Editing a nanobody against a Brevundimonas Hpt domain-containing protein

The target was an Hpt domain-containing protein from Brevundimonas: MSADALEPLRLRFRQRAGEESRHLADALARGDISEIERLAHGLAGVAGLFGFADIGALALEIDGEFARGEALSLDKVRALIIALEGLSPYS

The starting nanobody, numbered sequentially along its chain, was: QVQLQESGGGLVQPGGSLRLSCAASGDISSINSYGWYRQAPGHQRELVAVKSGDRPGAYTESVKGRFTISRDNARKMVYLQMNSLKPEDTAVYYCNALRSIGGGPARGYEFYWGQGTQVTVSS

Computed backbone of the complex, before any changes:
Amino acid sequence: MSADALEPLRLRFRQRAGEESRHLADALARGDISEIERLAHGLAGVAGLFGFADIGALALEIDGEFARGEALSLDKVRALIIALEGLSPYS
Amino acid sequence: QVQLQESGGGLVQPGGSLRLSCAASGDISSINSYGWYRQAPGHQRELVAVKSGDRPGAYTESVKGRFTISRDNARKMVYLQMNSLKPEDTAVYYCNALRSIGGGPARGYEFYWGQGTQVTVSS
Repeated sequence: MSADALEPLRLRFRQRAGEESRHLADALARGDISEIERLAHGLAGVAGLFGFADIGALALEIDGEFARGEALSLDKVRALIIALEGLSPYS
Repeated sequence: QVQLQESGGGLVQPGGSLRLSCAASGDISSINSYGWYRQAPGHQRELVAVKSGDRPGAYTESVKGRFTISRDNARKMVYLQMNSLKPEDTAVYYCNALRSIGGGPARGYEFYWGQGTQVTVSS
């Protein structure tokens, strides 16, 4: 798939990044770990593919902690929230 | 309804340890997770640790490796073992319980608090 074919998907991702950030922030505020896992797993699957390397790396680290059964770092979730907010045109 | 009662707070020297306890009662069979939050004077309440099902605990980085959240389902207790305590850990600590209803974007939730227990770390 060429880089031009991915551009519509990258644009949609950027447009939705603020909503994803808000969903993560809400889940974190209430300690909803299963929702954090779901959101991080989805982001880990796509963000790097679309060229959002910082977001992809953070999501992969979080997803990896879940997959390896490790104690989750809440600060990495906070960092992911900030990275997504910075991508949003409506932050 | 769910009732939460904290205990185990107190005054301790830096480097010391405390074990906080949270007794849970009422309709607790469907609680998804329990958490410990803390609030220092002049600061917002922050999530410190959370235990969700059989998963390892999740922690804020400043306490990771020093604090351990655990559950005893038979005794209906949640614990926070706090080791290597520092003055910056001084706060009121609150036990919390989360019940999530449904899944995905349509999730509802119920959120319950204890009354808090004071932890003071001072020379």

All structures and changes in binding described here came from computer predictions, with nothing measured in the lab.

With the edit A58Y, recognition of the target was predicted to deteriorate sharply. In CDR2 of the binder, A58 had packed against target L72 and L74, whereas the tyrosine variant could not be placed reliably on the target. A pocket that suited a methyl group probably had no room for an aromatic ring. The starting design remained the parent sequence.

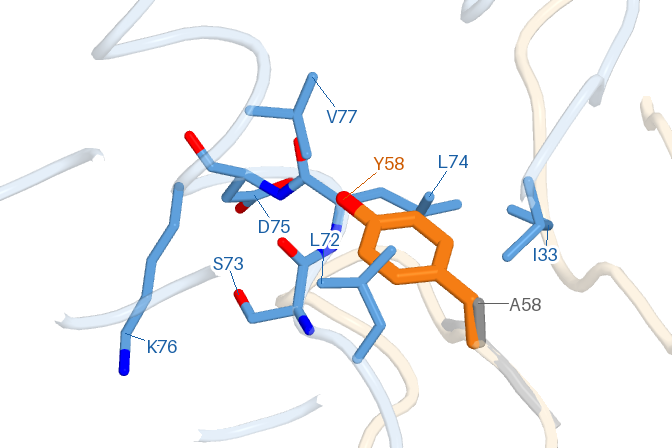
A58Y laid onto the parent's pose near target L72 and L74, with the old side chain gray, the new one orange and target residues blue. In every panel, a dashed line is a polar contact in that particular model; a bond that most other predictions lack is treated as absent in the text.

Given S52W/A58W/Y59L/G104F, predicted binding dropped steeply, and no dependable pose emerged. In the parent's CDR2, S52 had rested on target I33, A58 on target L72 and L74, and Y59 on target A71, while G104 in CDR3 had no steady contact. Another large ring at binder position 58 was a plausible culprit, although the edits could not be judged separately.

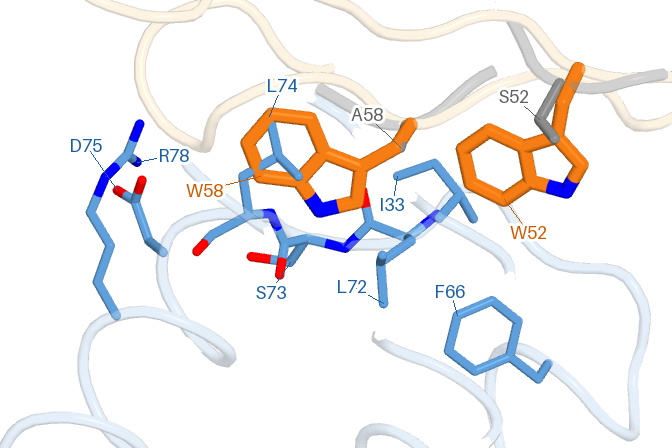
A58W and S52W laid onto the parent's pose near target I33, L72 and L74.

The binder bearing L98K was predicted to engage the target far more tightly than the parent did. In CDR3, leucine had packed on target R30 and D32, and lysine instead lay against A29 and R30. Binder S33 moved its hydrogen bond from the backbone of target G31 to that of R30, while binder Y37 and T60 lost hydrogen bonds to target A29 and R78. Lysine formed no salt bridge, so its long, flexible chain may simply have let the surfaces settle better. This variant became the parent sequence.

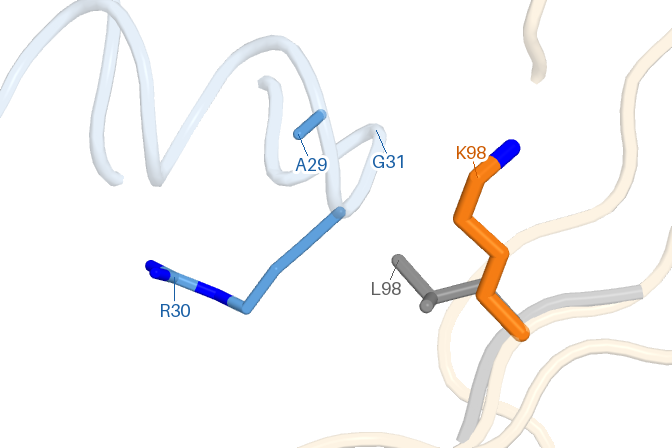
L98K near target A29, R30 and G31, with the old binder laid onto the new pose.

Carrying S33T, the binder was expected to bind much less readily. Its CDR1 serine had hydrogen-bonded to the backbone of target R30 and packed on G31, but threonine only grazed those residues. Both side chains offer a hydroxyl, which suggested that the added methyl group prevented the close approach this hydrogen bond required.

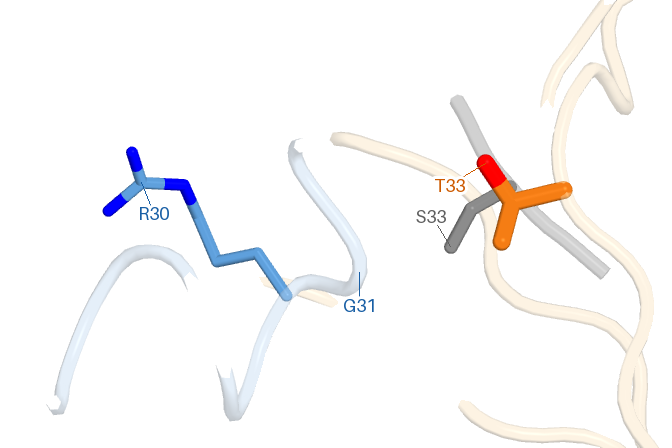
S33T beside target R30 and G31.

When A58W/S100W/R107D/Y109Q was introduced, predicted recognition deteriorated severely, leaving no credible pose. Binder S100, R107 and Y109, all in CDR3, had been near target R30, with Y109 packing on it and R107 bringing a like charge close. Aspartate at 107 might have relieved that repulsion, but any benefit was hidden in a variant that again put a bulky ring in place of binder A58.

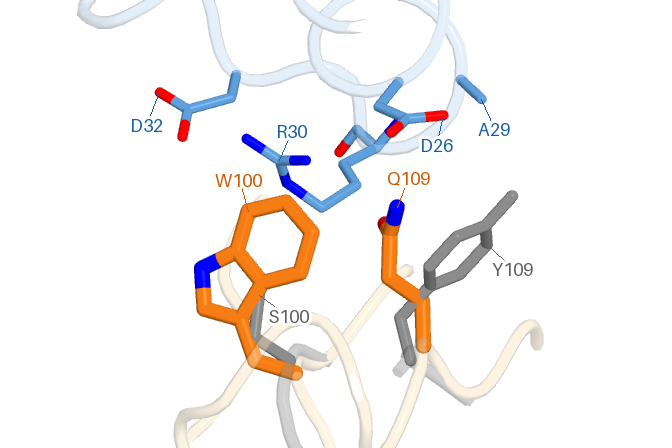
S100W and Y109Q laid onto the parent's pose near target D26, A29, R30 and D32.

Modelled binding, given V50N, fell a long way. V50 in the binder's CDR2 had packed on target G31, and with asparagine the complex became uncertain. Glycine has no side chain, so a neighbor lies almost directly on its backbone. Compact, nonpolar valine apparently suited that spot better than an amide, which needs hydrogen-bond partners when shielded from water.

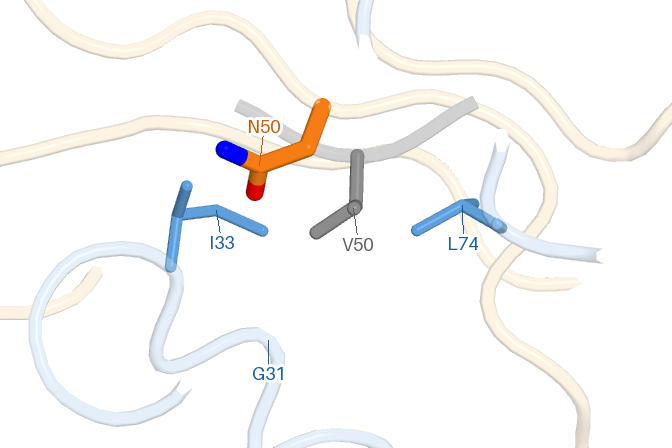
V50N near target G31, I33 and L74.

The variant with S52L was computed to hold the target far less tightly than the parent did. Binder S52 had only brushed target G31, D32 and I33, yet leucine left the binder without a convincing pose. Light contact evidently did not mean spare room: like the earlier tryptophan, leucine may have been too large for this position.

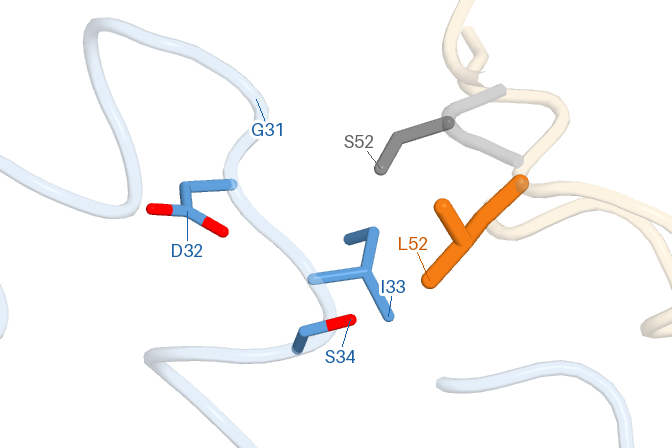
S52L beside target G31, D32, I33 and S34.

With V50D/R55L/P56K/Y59F in CDR2, the binder was predicted to bind much less readily and had no reliable placement. Binder R55 had made a salt bridge with target E37, which leucine cannot form, while binder P56 and Y59 had packed on target E70 and A71. Aspartate also put a charge where binder V50 had covered target G31. That echoed the asparagine result, though no single edit could be blamed.

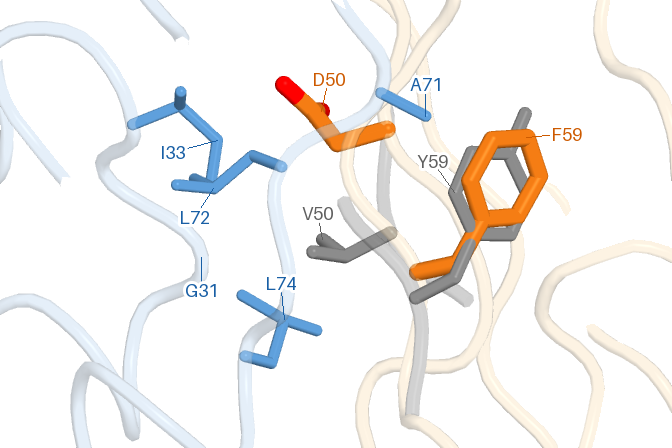
Y59F and V50D near target G31, I33, A71, L72 and L74.

Once V50W/G57V/A58F/Y109M was made, recognition was expected to worsen greatly, and the pose was again unresolved. Binder G57 had shared a backbone hydrogen bond with target L72, binder V50 and A58 had packed on target G31, L72 and L74, and binder Y109 had touched target R30. Crowding from the larger CDR2 side chains was a likely explanation, without pointing to any one of them.

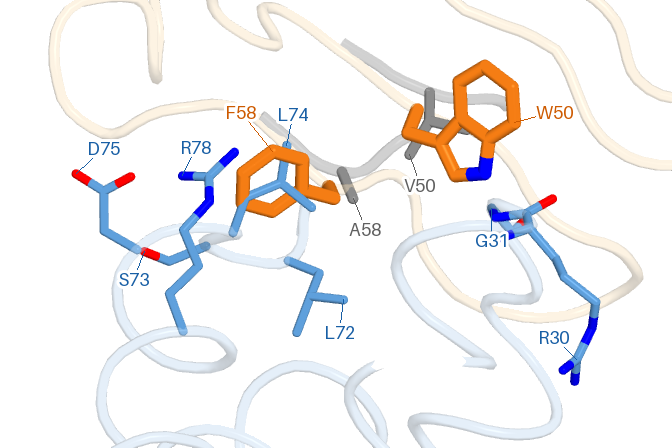
A58F and V50W laid onto the parent's pose near target G31, L72 and L74.

Predicted binding, given Y109F, stayed about level. The binder's tyrosine had packed on target R30, and phenylalanine kept that contact while also reaching A29. Binder R107 stopped packing on target R30. The hydroxyl at 109 thus seemed dispensable, but removing it brought no clear advantage, and the parent kept tyrosine.

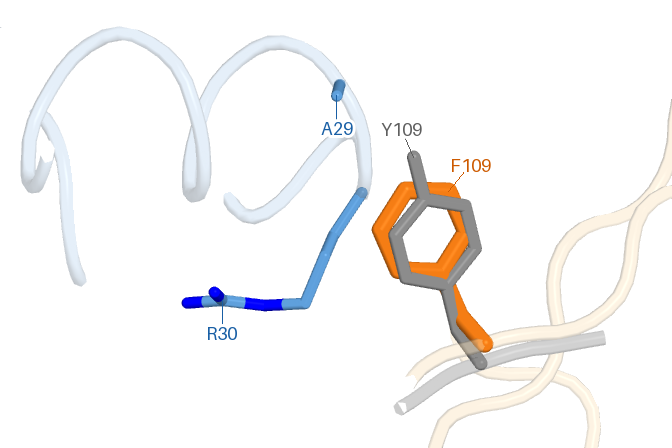
Y109F beside target A29 and R30.

The binder bearing G57V was modelled as engaging the target far more weakly than the parent did. Its backbone hydrogen bond from position 57 to target L72 disappeared, and valine merely skimmed target A71. The pose shifted, pulling binder S33 and V50 off target R30 and G31, and new contacts elsewhere did not compensate. Glycine probably allowed a backbone shape or close approach that branched valine could not match.

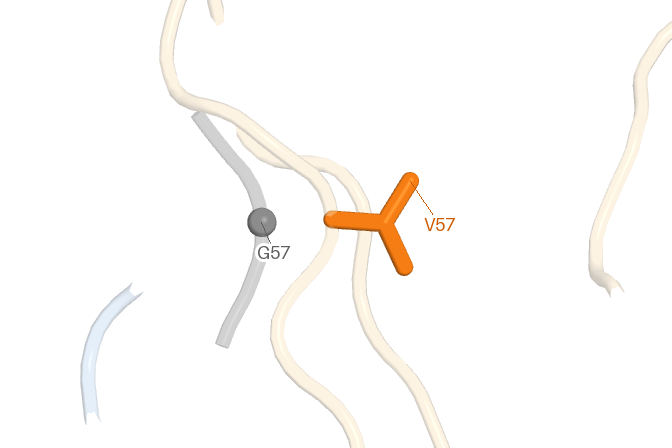
G57V, with no target residue close enough to be drawn.

Carrying R55K, the binder was predicted to bind more readily. Lysine in CDR2 preserved both the packing on target I33 and the salt bridge with E37, so the local contacts did not explain the gain. Binder R107 also moved away from the like charge of target R30, although a link to the outcome was uncertain. This variant became the parent sequence.

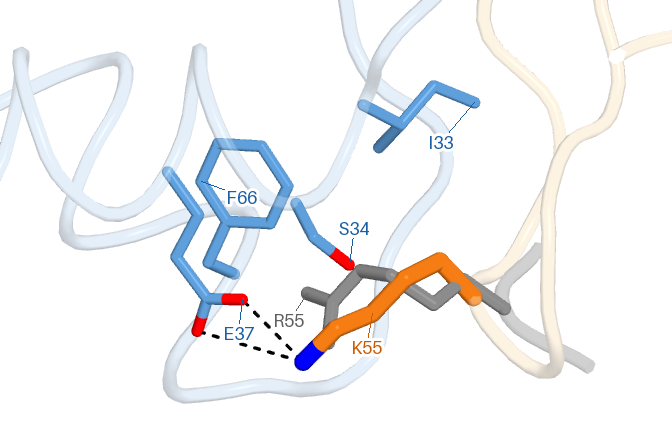
R55K near target I33, S34, E37 and F66.

With K55R/S100L/A106P/E110I, predicted recognition deteriorated markedly. The restored binder R55 kept its contacts with target I33 and E37 and added a hydrogen bond to S34. In CDR3, L100 hardly reached target R30, P106 lost alanine's packing on target D26, and I110 made no steady contact. Binder S52 also lost hydrogen bonds that it made in the parent to the backbone of target G31 and I33. That loss and the return to arginine may both have contributed.

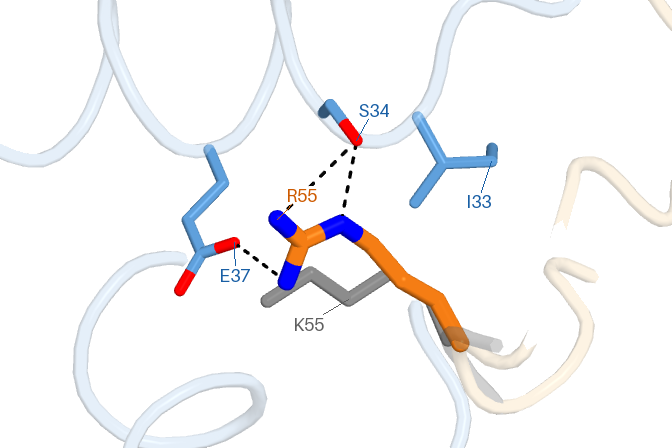
K55R beside target I33, S34 and E37.

Given A106P alone, computed binding held roughly steady. The binder again lost its packing on target D26, and its R107 moved back against target R30. Neither change appeared to matter much, so the proline by itself was unlikely to account for the preceding drop. The edit was not carried forward.

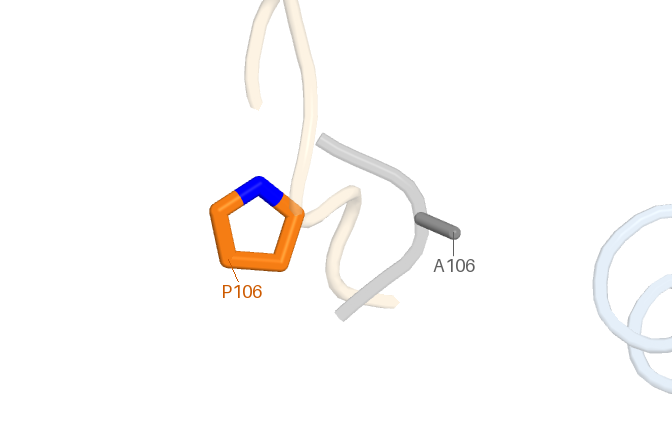
A106P with the old binder laid onto the new pose and no target residue close enough to be drawn.

The variant bearing N32L/G102P/G108L/F111D was predicted to engage the target more tightly than the parent did. None of the replaced binder residues had a steady contact in the parent. Afterward, L32 in CDR1 packed on target R30, whose long side chain offers a nonpolar stretch suited to leucine, while the edited CDR3 positions still made no lasting contact. The new packing was a plausible cause, but effects on loop shape could not be excluded. All four edits entered the parent sequence.

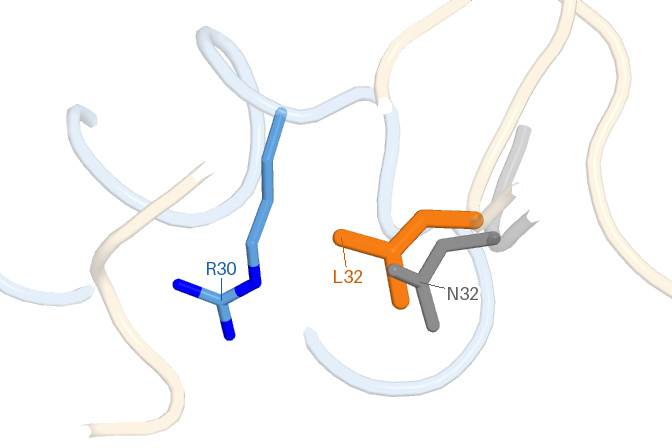
N32L beside target R30.

With K55H, the binder was expected to bind about as before. Histidine gave up the salt bridge with target E37 but packed on F66, A71 and L72 as well as I33, while binder P56 lost contact with target G69 and E70. Broader packing seemed able to stand in for the charge pair. The parent retained lysine.

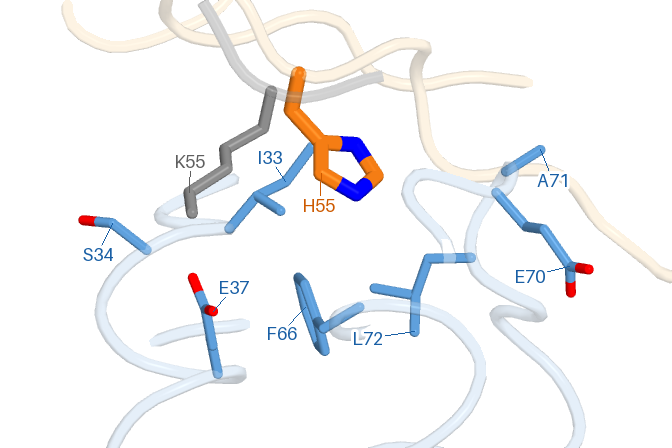
K55H near target I33, E37, F66, A71 and L72.

After K51Y, predicted recognition continued essentially unaltered. Both lysine and tyrosine at this CDR2 position made only glancing contact with target I33. Binder K55 gained packing on target S34, and binder T60 lost its hydrogen bond to target D75. The side chain at 51 probably lay mostly outside the interface, and the edit was not kept.

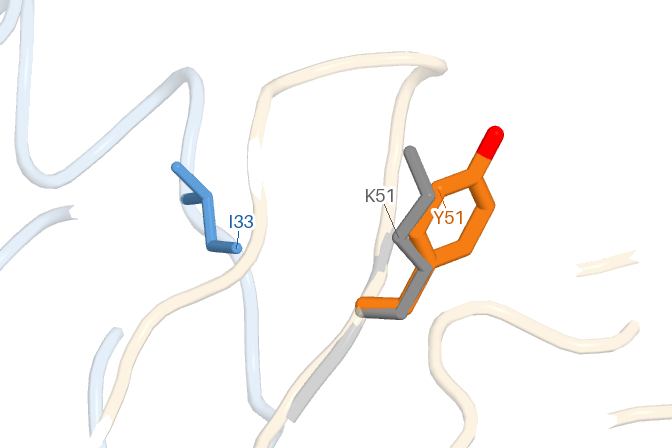
K51Y near target I33.

Modelled binding, given G104P, remained about the same. Neither residue at this CDR3 position touched the target steadily, and binder R107 again approached target R30 without evident cost. Stiffening this part of the loop apparently offered little, so the parent sequence stood.

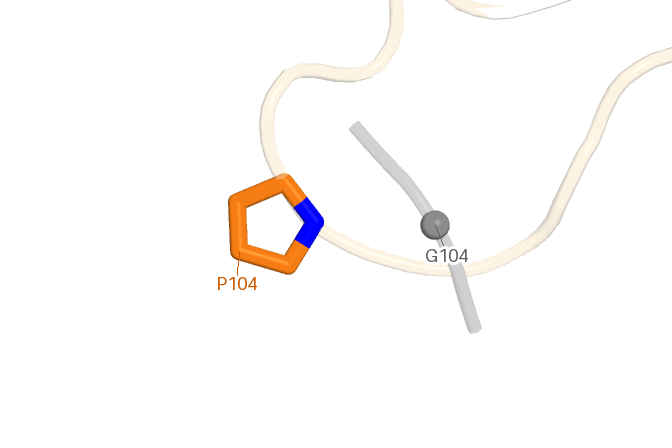
G104P with the old binder laid onto the new pose and no target residue close enough to be drawn.

The best design overall carried N32L/R55K/L98K/G102P/G108L/F111D. It had a confidently modelled interface and was predicted to bind far better than the starting nanobody.

Its sequence was: QVQLQESGGGLVQPGGSLRLSCAASGDISSILSYGWYRQAPGHQRELVAVKSGDKPGAYTESVKGRFTISRDNARKMVYLQMNSLKPEDTAVYYCNAKRSIPGGPARLYEDYWGQGTQVTVSS

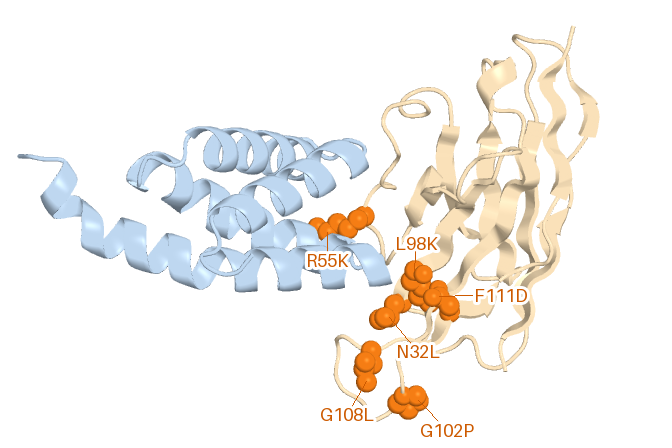
The final complex, with the target pale blue, the binder pale orange and side chains that differ from the start as orange spheres.

Taken together, the predictions favored a close fit to two parts of the target. Around target A29 to I33, they favored serine at binder positions 33 and 52 for hydrogen bonds to the backbone, valine at 50 over G31, and lysine over leucine at 98. Either tyrosine or phenylalanine at binder position 109 served against target R30, and leucine at 32 packed there too, though its benefit was never isolated. At binder position 55, lysine was preferred to arginine beside target I33 and E37, and histidine did about as well as lysine.

Along target G69 to D75, the favored designs paired the backbone of binder G57 and Y59 with the target's own and kept small A58 against target L72 and L74. Framework residues L47, T60, E61 and K64 of the binder extended this contact. The predictions argued against added bulk at binder positions 33, 52, 57 and 58, and against a polar replacement for V50. Single edits at the more peripheral binder positions 51, 104 and 106 were tolerated but brought no predicted gain.